Nanobody variants against chromosome replication initiation inhibitor protein

The target is chromosome replication initiation inhibitor protein, represented by this sequence: MRAGFKKINTFLMVVETGSFEEAAKRLYITPSAVSLRLSSLENEVGEKLILRRRPCVPTAKGEIFYQYALALREVKLQLDNAFNSKAADDK

The starting nanobody, numbered sequentially along its chain, is: EVQLVESGGGVVQPGRSLRLSCAASGFTIEFRSMHWVRQAPGKGLEWIGNILPFDITSYNPSLKSLVTISRDDSTNTLYLQMNSLRAEDTAIYYCARPSYYSRVTSSWYYIYWGKGTLVTVSS

Predicted complex (target, then binder):
Amino acid sequence: MRAGFKKINTFLMVVETGSFEEAAKRLYITPSAVSLRLSSLENEVGEKLILRRRPCVPTAKGEIFYQYALALREVKLQLDNAFNSKAADDK
Amino acid sequence: EVQLVESGGGVVQPGRSLRLSCAASGFTIEFRSMHWVRQAPGKGLEWIGNILPFDITSYNPSLKSLVTISRDDSTNTLYLQMNSLRAEDTAIYYCARPSYYSRVTSSWYYIYWGKGTLVTVSS
């Protein structure tokens, strides 16, 4: 799989909002860009990950992908914090 | 068939520690996100924390210093360690396997739940 973090983060937003349009708003991109990112991701994975209905929900394979995507997002947050932690005071 | 069975609850005195167990069957917990949630009498569900693939953990900020989630892949068992228990920690404790988070409801969808184990913190 060659999917970049943008595509994975777009998948997370669609699942968590249940909507291509709401995901687009939150990511500051167009709904067509959301659709393209998801189709590209599904092609790279070789599986359908989203049931395109109202609300959008993950497929069975999409639920599995979601669990790993969450872990990746968390690690990225920890990485960002590690390189910005000396600027942060105690909370 | 997916099953989750919590155990280890009971009556404990304030200030004590307690470790809860959740035996999972029908799937391998090593590669799944697993959550602990609780429900105090007459209250809604409160998320305690989770463990993700690669043992990445996150906790409710109000509980972070008091709880630890771990798992034992060889026994397919999830654990919740609770320290410095208080009367407000009295609740039914559930382990759950989540599906996904909803930003609309600000909550997790949980398809699989245990029956819960009661913890009573009382002098």

All structures and outcomes here are computed, not measured, and come from comparing how predicted interfaces score.

1. Problem: What happens when the starting binder is mutated from arginine 32 to tyrosine in CDR1 and serine 58 to lysine in CDR2? Solution: The variant far outperforms the start in silico and becomes the working design. Arg32 formed a salt bridge with target Glu63, whereas Tyr32 rests against target Gln67. Ser58 hardly reached target Glu74, but the longer, positive Lys58 lies along it and pairs with its charge. Either the aromatic packing or the new salt bridge could account for the gain, since they arrive together.

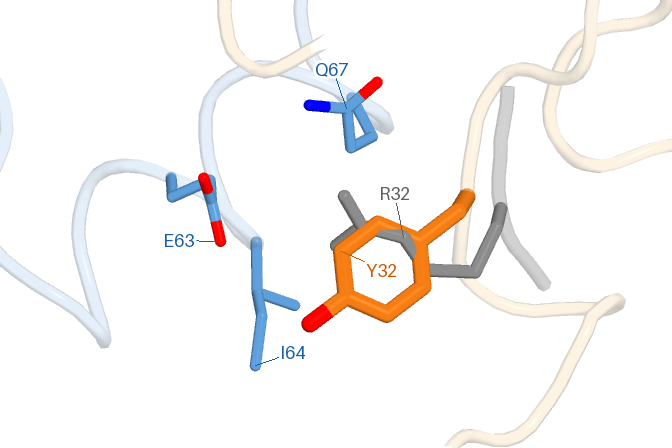
Arginine 32 to tyrosine, with the old side chain in gray, the new one in orange and target Glu63, Ile64 and Gln67 in blue. Each close-up shows one of several predicted models, with close polar atoms joined by dashes; the discussion ignores those that don't recur across predictions.

2. Problem: How does the binder fare with isoleucine 56 to arginine in CDR2 and tyrosine 101 to threonine in CDR3? Solution: It ranks far lower, and the working design stands. Ile56 lay against target Ala71, Glu74 and Val75, and Tyr101 made a backbone hydrogen bond to target Tyr66. The variant cannot be placed reliably on the target, so there are no new contacts to show which mutation does the damage.

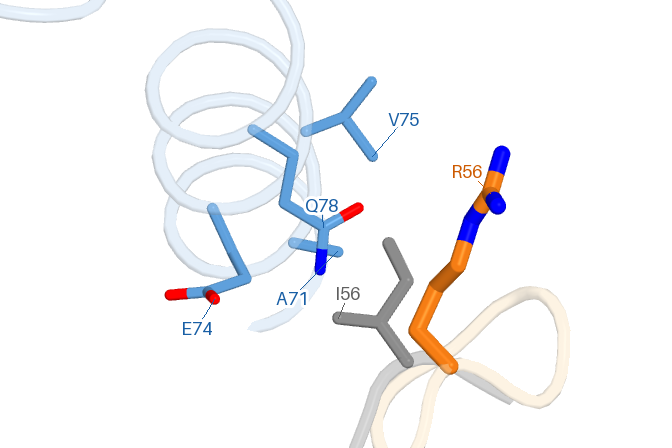
Isoleucine 56 to arginine, with target Ala71, Glu74, Val75 and Gln78.

3. Problem: What follows from arginine 97 to valine and serine 102 to leucine, both in CDR3? Solution: The pair is computed to be unfavorable and is dropped. Val97 gives up Arg97's faint contact with target Glu63. Ser102 grazed target Glu16, and the larger Leu102 only skims the stretch from Val15 to Gly18. Binder Tyr32 and Ser33 also lose contacts with target Gln67. Removing a positive charge near Glu63 may be costly, as may adding a leucine that finds nowhere to settle.

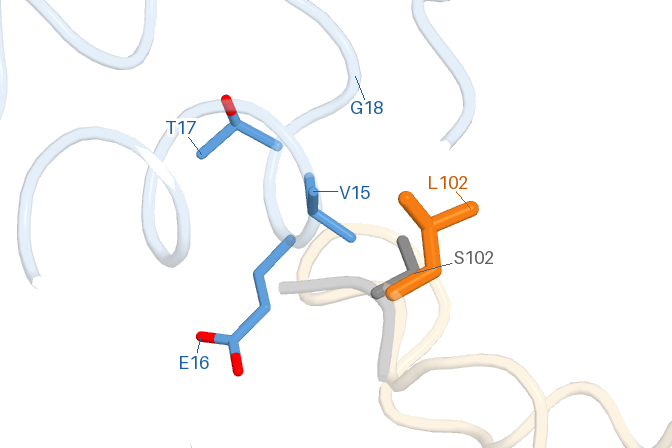
Serine 102 to leucine, with target Val15, Glu16, Thr17 and Gly18.

4. Problem: In CDR1, what is the effect of glutamate 30 to serine with phenylalanine 31 to aspartate? Solution: The result is a predicted gain, and both mutations join the working design. Binder position 30 only brushes target Tyr68, before and after. Asp31 keeps the packing that Phe31 had against Tyr68 and adds a hydrogen bond, as suits a carboxylate beside a tyrosine hydroxyl. Binder Tyr32 now also touches and hydrogen bonds to target Glu63. These polar contacts plausibly help, though neither mutation is tested alone.

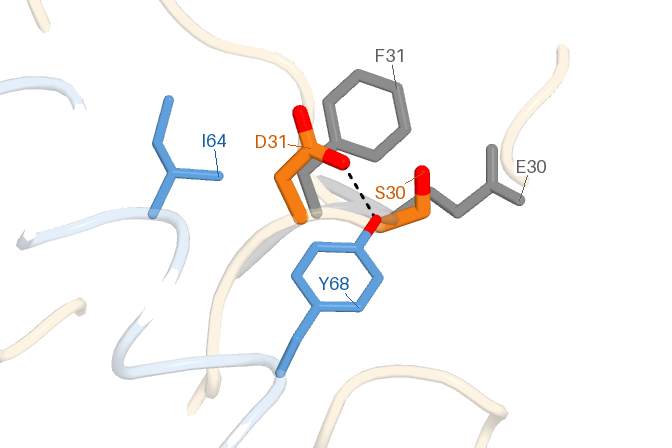
Phenylalanine 31 to aspartate and glutamate 30 to serine, with target Ile64 and Tyr68.

5. Problem: How does arginine 103 to asparagine, in CDR3, compare with the working design? Solution: It is inferior by the score, so arginine stays. Arg103 lay against target Met13 and Glu16, holding the latter through a salt bridge and a hydrogen bond between backbones, although it also sat near the positive target residues Arg26 and Arg73. Asn103 retains the backbone bond and packing at Glu16 but loses the salt bridge and Met13. The likely cost is giving up those contacts with nothing in return.

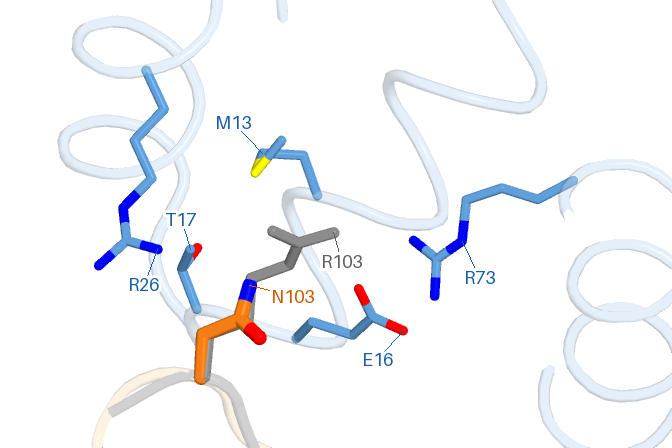
Arginine 103 to asparagine, with target Met13, Glu16, Thr17, Arg26 and Arg73.

6. Problem: What does isoleucine 111 to serine, late in CDR3, do? Solution: This variant ranks higher and becomes the working design. Ile111 had no consistent contact with the target, and Ser111 only just reaches target Glu63. Elsewhere, binder Pro98 gains a backbone hydrogen bond to target Gln67, and binder Leu52 and Trp108 settle against target Leu70 and Tyr66, respectively, while some packing on target Glu74 and Val75 disappears. The benefit seems indirect, perhaps because a small polar residue lets the loop sit differently.

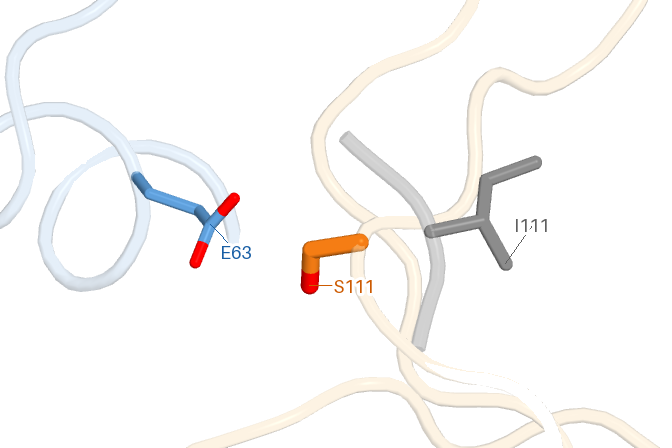
Isoleucine 111 to serine, with target Glu63 and the old binder laid onto the new pose.

7. Problem: Where does a variant with leucine 52 to phenylalanine in CDR2 and tyrosine 100 to arginine in CDR3 rank? Solution: It ranks far below the working design and is set aside. Phe52 keeps Leu52's contacts with target Leu70 and Ala71 and extends to Glu74. Tyr100 covered target Val15, Val57, Pro58 and Tyr66, but Arg100 misses Val57 and Pro58. Binder Tyr32 and Ser99 also lose their hydrogen bonds to target Glu63. A flexible, charged chain probably suits this largely nonpolar patch less than a ring does, though Phe52 may share the blame.

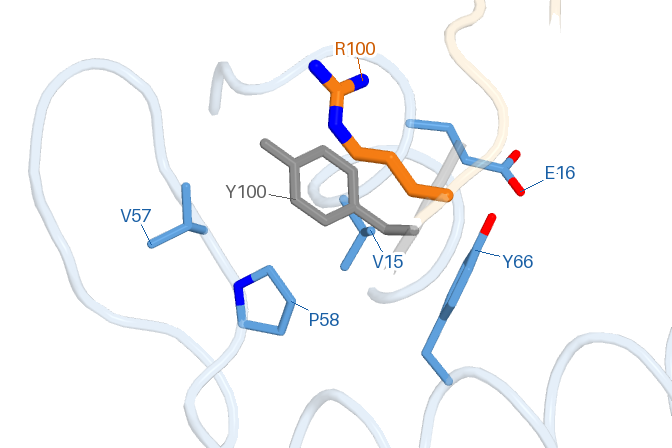
Tyrosine 100 to arginine, with target Val15, Glu16, Val57, Pro58 and Tyr66.

8. Problem: What comes of tyrosine 100 to threonine together with serine 102 to phenylalanine in CDR3? Solution: The predicted loss is large, and neither mutation is kept. No dependable arrangement of the complex emerges, so only the old contacts offer clues. Threonine may be too short to span the patch that Tyr100 covered, while phenylalanine adds bulk where Ser102 merely grazed target Glu16. Their effects cannot be separated.

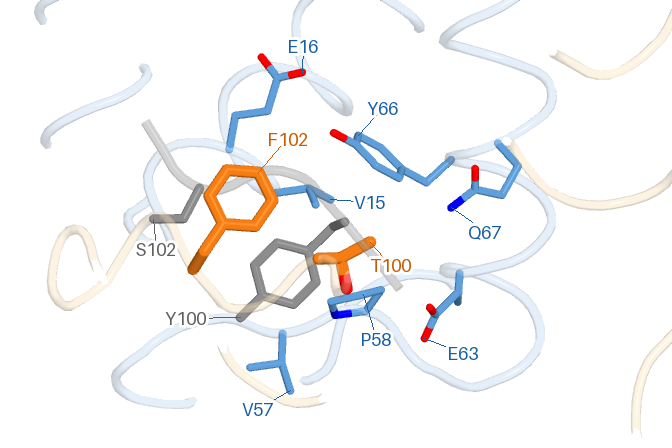
Tyrosine 100 to threonine and serine 102 to phenylalanine, with target residues including Val15, Glu16, Val57, Pro58 and Tyr66.

9. Problem: How does CDR3 respond to arginine 103 to proline? Solution: The variant underperforms by a wide margin in silico and is discarded. Pro103 touches target Glu16 and Arg26 but loses the Met13 contact and both the salt bridge and the backbone hydrogen bond to Glu16. Proline has no amide hydrogen to donate and restricts the backbone, which may explain why it fares worse than asparagine did. Nearby, binder Pro98, Ser99 and Tyr100 lose contacts too.

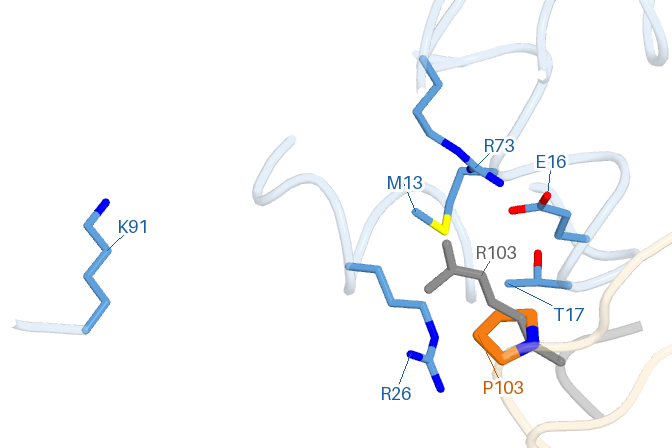
Arginine 103 to proline, with target residues including Met13, Glu16 and Arg26.

10. Problem: What is the outcome of tyrosine 101 to asparagine alone in CDR3? Solution: It is computed to be strongly unfavorable, and tyrosine remains. Tyr101's backbone hydrogen bond to target Tyr66 vanishes, leaving Asn101 in marginal contact with target Val57. Binder Tyr32 and Arg97 also lose their hydrogen bond and salt bridge, respectively, to target Glu63. Since a side-chain change disturbs both a backbone bond and contacts elsewhere, the ring may support the shape of the loop.

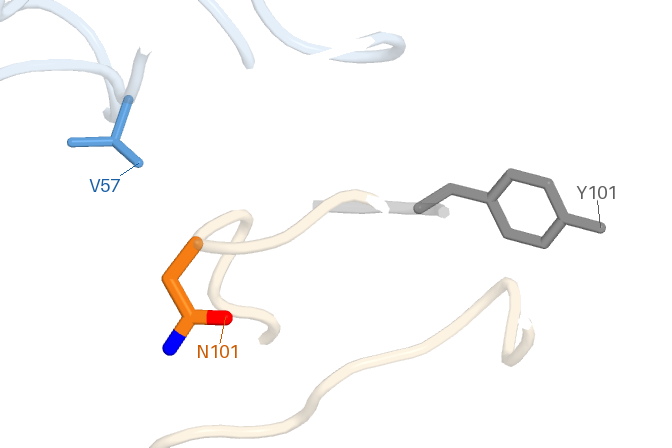
Tyrosine 101 to asparagine, with target Val57 and the old binder laid onto the new pose.

11. Problem: What if serine 33 to aspartate in CDR1 accompanies tyrosine 101 to isoleucine in CDR3? Solution: The variant is far inferior by the score and is not carried forward. Asp33 keeps the backbone hydrogen bond to target Gln67 but lacks the one made by the serine hydroxyl. Ile101 loses the bond to target Tyr66 and finds no lasting partner, and binder Tyr32 comes away from target Glu63 and Ile64. This resembles the asparagine result and suggests that hydrophobicity alone cannot replace Tyr101, although Asp33 may contribute.

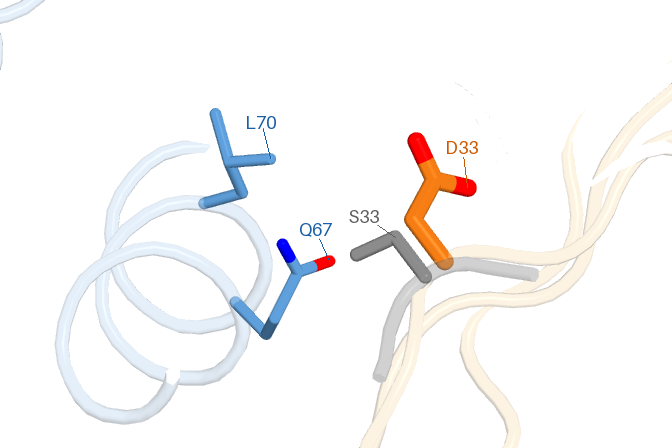
Serine 33 to aspartate, with target Gln67 and Leu70.

12. Problem: How does isoleucine 56 to asparagine in CDR2 perform? Solution: It ranks about level with the working design, which is retained. Ile56 rested on target Ala71 and Glu74, whereas the polar Asn56 only brushes Glu74 and Gln78. Binder Leu52 leaves target Leu70, while binder Ser111 gains a hydrogen bond to target Glu63. Either the lost packing matters little or the new bond offsets it.

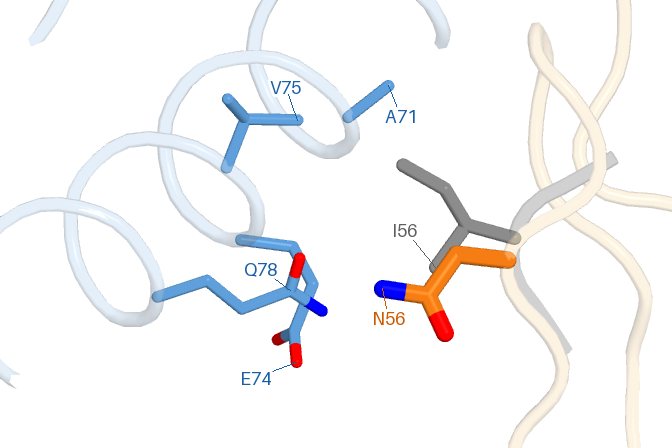
Isoleucine 56 to asparagine, with target Ala71, Glu74, Val75 and Gln78.

13. Problem: What results from tyrosine 32 to phenylalanine in CDR1? Solution: The score is essentially unchanged, and Tyr32 stays. Without the hydroxyl, Phe32 loses the hydrogen bond and packing with target Glu63 but still lies against target Ile64 and Gln67. The hydroxyl therefore appears dispensable when the ring remains.

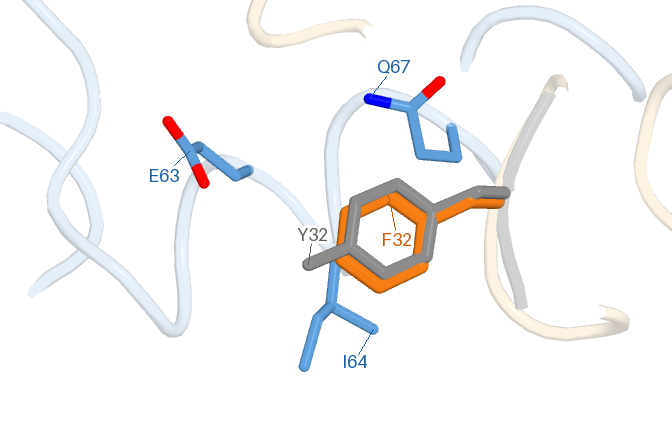
Tyrosine 32 to phenylalanine, with target Glu63, Ile64 and Gln67.

14. Problem: Where does arginine 103 to threonine, in CDR3, leave the binder? Solution: The mutation is computed to be roughly neutral and is not adopted. Thr103 loses arginine's salt bridge to target Glu16 and its contact with target Met13. However, it keeps the packing and backbone pairing with Glu16, and its hydroxyl adds a hydrogen bond to that residue's backbone. This bond, which Asn103 lacked, may provide the compensation, so a positive charge seems optional here.

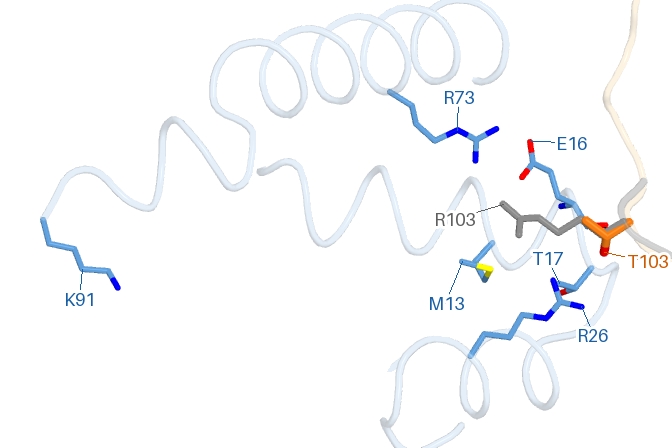
Arginine 103 to threonine, with target residues including Met13, Glu16 and Thr17.

15. Problem: What is the effect of isoleucine 56 to leucine in CDR2? Solution: There is no clear predicted gain or loss, and the working design keeps Ile56. Leucine meets target Ala71 and Glu74 just as isoleucine did. The two are equal in size and similarly nonpolar, and this surface seems indifferent to where the side chain branches.

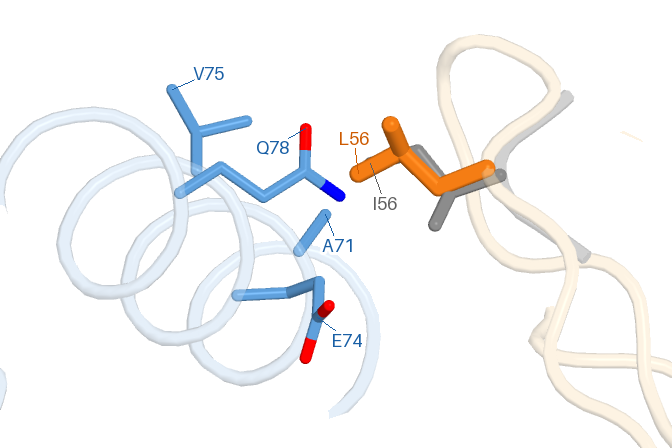
Isoleucine 56 to leucine, with target Ala71, Glu74, Val75 and Gln78.

16. Problem: How do phenylalanine 54 to leucine in CDR2 and proline 98 to isoleucine in CDR3 fare together? Solution: They underperform in silico and are left behind. Phe54 lay against target Tyr68 and Ala71, but the smaller Leu54 makes no stable contact. Ile98 preserves Pro98's backbone hydrogen bond to target Gln67, while binder Val104 and Trp108 slip off target Thr17 and Tyr66, respectively. Lost aromatic packing is a plausible cause, as is a loop loosened by removing proline.

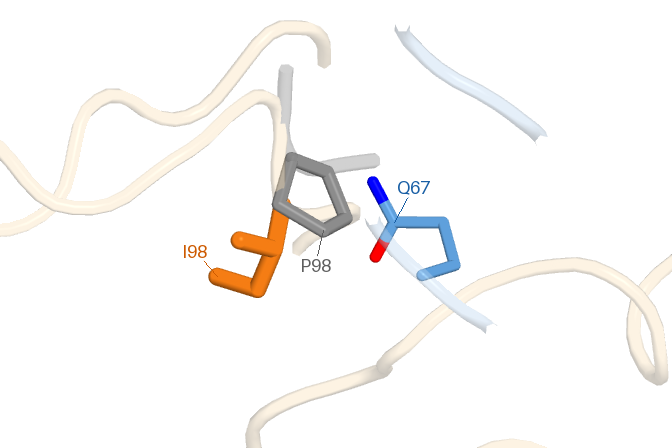
Proline 98 to isoleucine, with target Gln67.

17. Problem: What happens with tyrosine 32 to tryptophan in CDR1? Solution: The variant roughly ties with the working design, so tyrosine is kept. Trp32 covers the same target residues, Glu63, Ile64 and Gln67, without the hydrogen bond to Glu63, and binder Arg97 loses its salt bridge there. Together with the phenylalanine result, this suggests that the site accepts aromatic rings of different sizes.

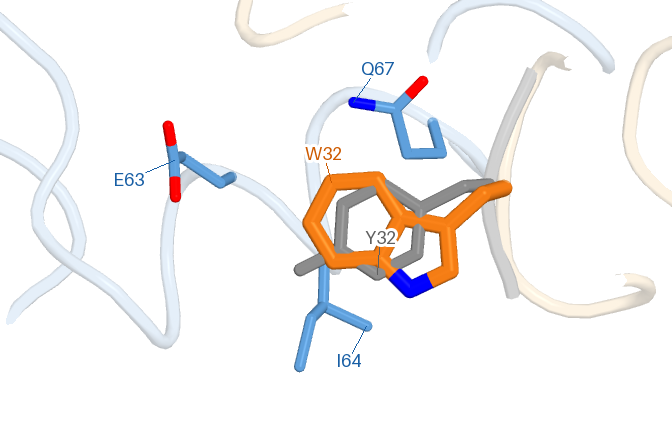
Tyrosine 32 to tryptophan, with target Glu63, Ile64 and Gln67.

The best design overall is variant 6, which ranks far above the start and has a confidently predicted interface. It carries glutamate 30 to serine, phenylalanine 31 to aspartate, arginine 32 to tyrosine, serine 58 to lysine and isoleucine 111 to serine.

Its sequence is: EVQLVESGGGVVQPGRSLRLSCAASGFTISDYSMHWVRQAPGKGLEWIGNILPFDITKYNPSLKSLVTISRDDSTNTLYLQMNSLRAEDTAIYYCARPSYYSRVTSSWYYSYWGKGTLVTVSS

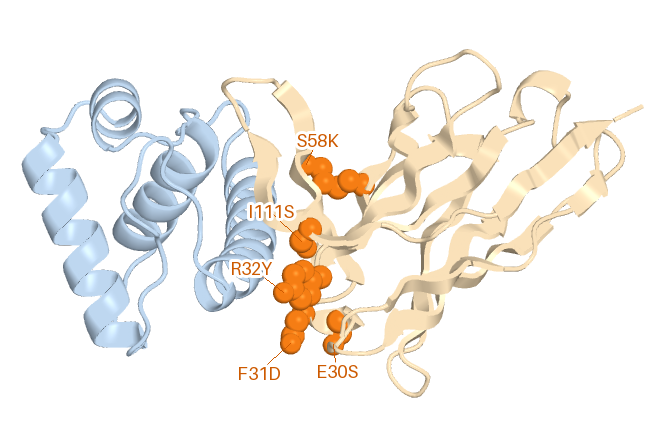
The whole final complex, with the target in pale blue, the binder in pale orange and side chains that differ from the start as orange spheres.

The predictions favor a binder that covers the target's helical face from Glu63 to Glu74 with nonpolar packing and well-placed polar partners. In CDR1, that means Asp31 bonding to target Tyr68, an aromatic ring at position 32 and Ser33 bonding to target Gln67. In CDR2, Leu52, Pro53 and Phe54 supply packing around target Tyr68, Leu70 and Ala71, and Lys58 pairs with target Glu74, while position 56 tolerates leucine or asparagine. Several of these preferences rest on paired mutations or on contacts alone.

In CDR3, the predictions favor Arg97 and Ser99 facing target Glu63, Tyr100 on the patch around target Val15 and Pro58, tyrosine at 101 and a small serine at 111. Position 103 does best with a backbone hydrogen bond to target Glu16, reinforced by a salt bridge or a side-chain hydrogen bond. The clearest things to avoid are proline or asparagine at 103 and asparagine at 101. Paired mutations also argue against other non-aromatic replacements for Tyr101, and against giving up the rings of binder Tyr100 and Phe54.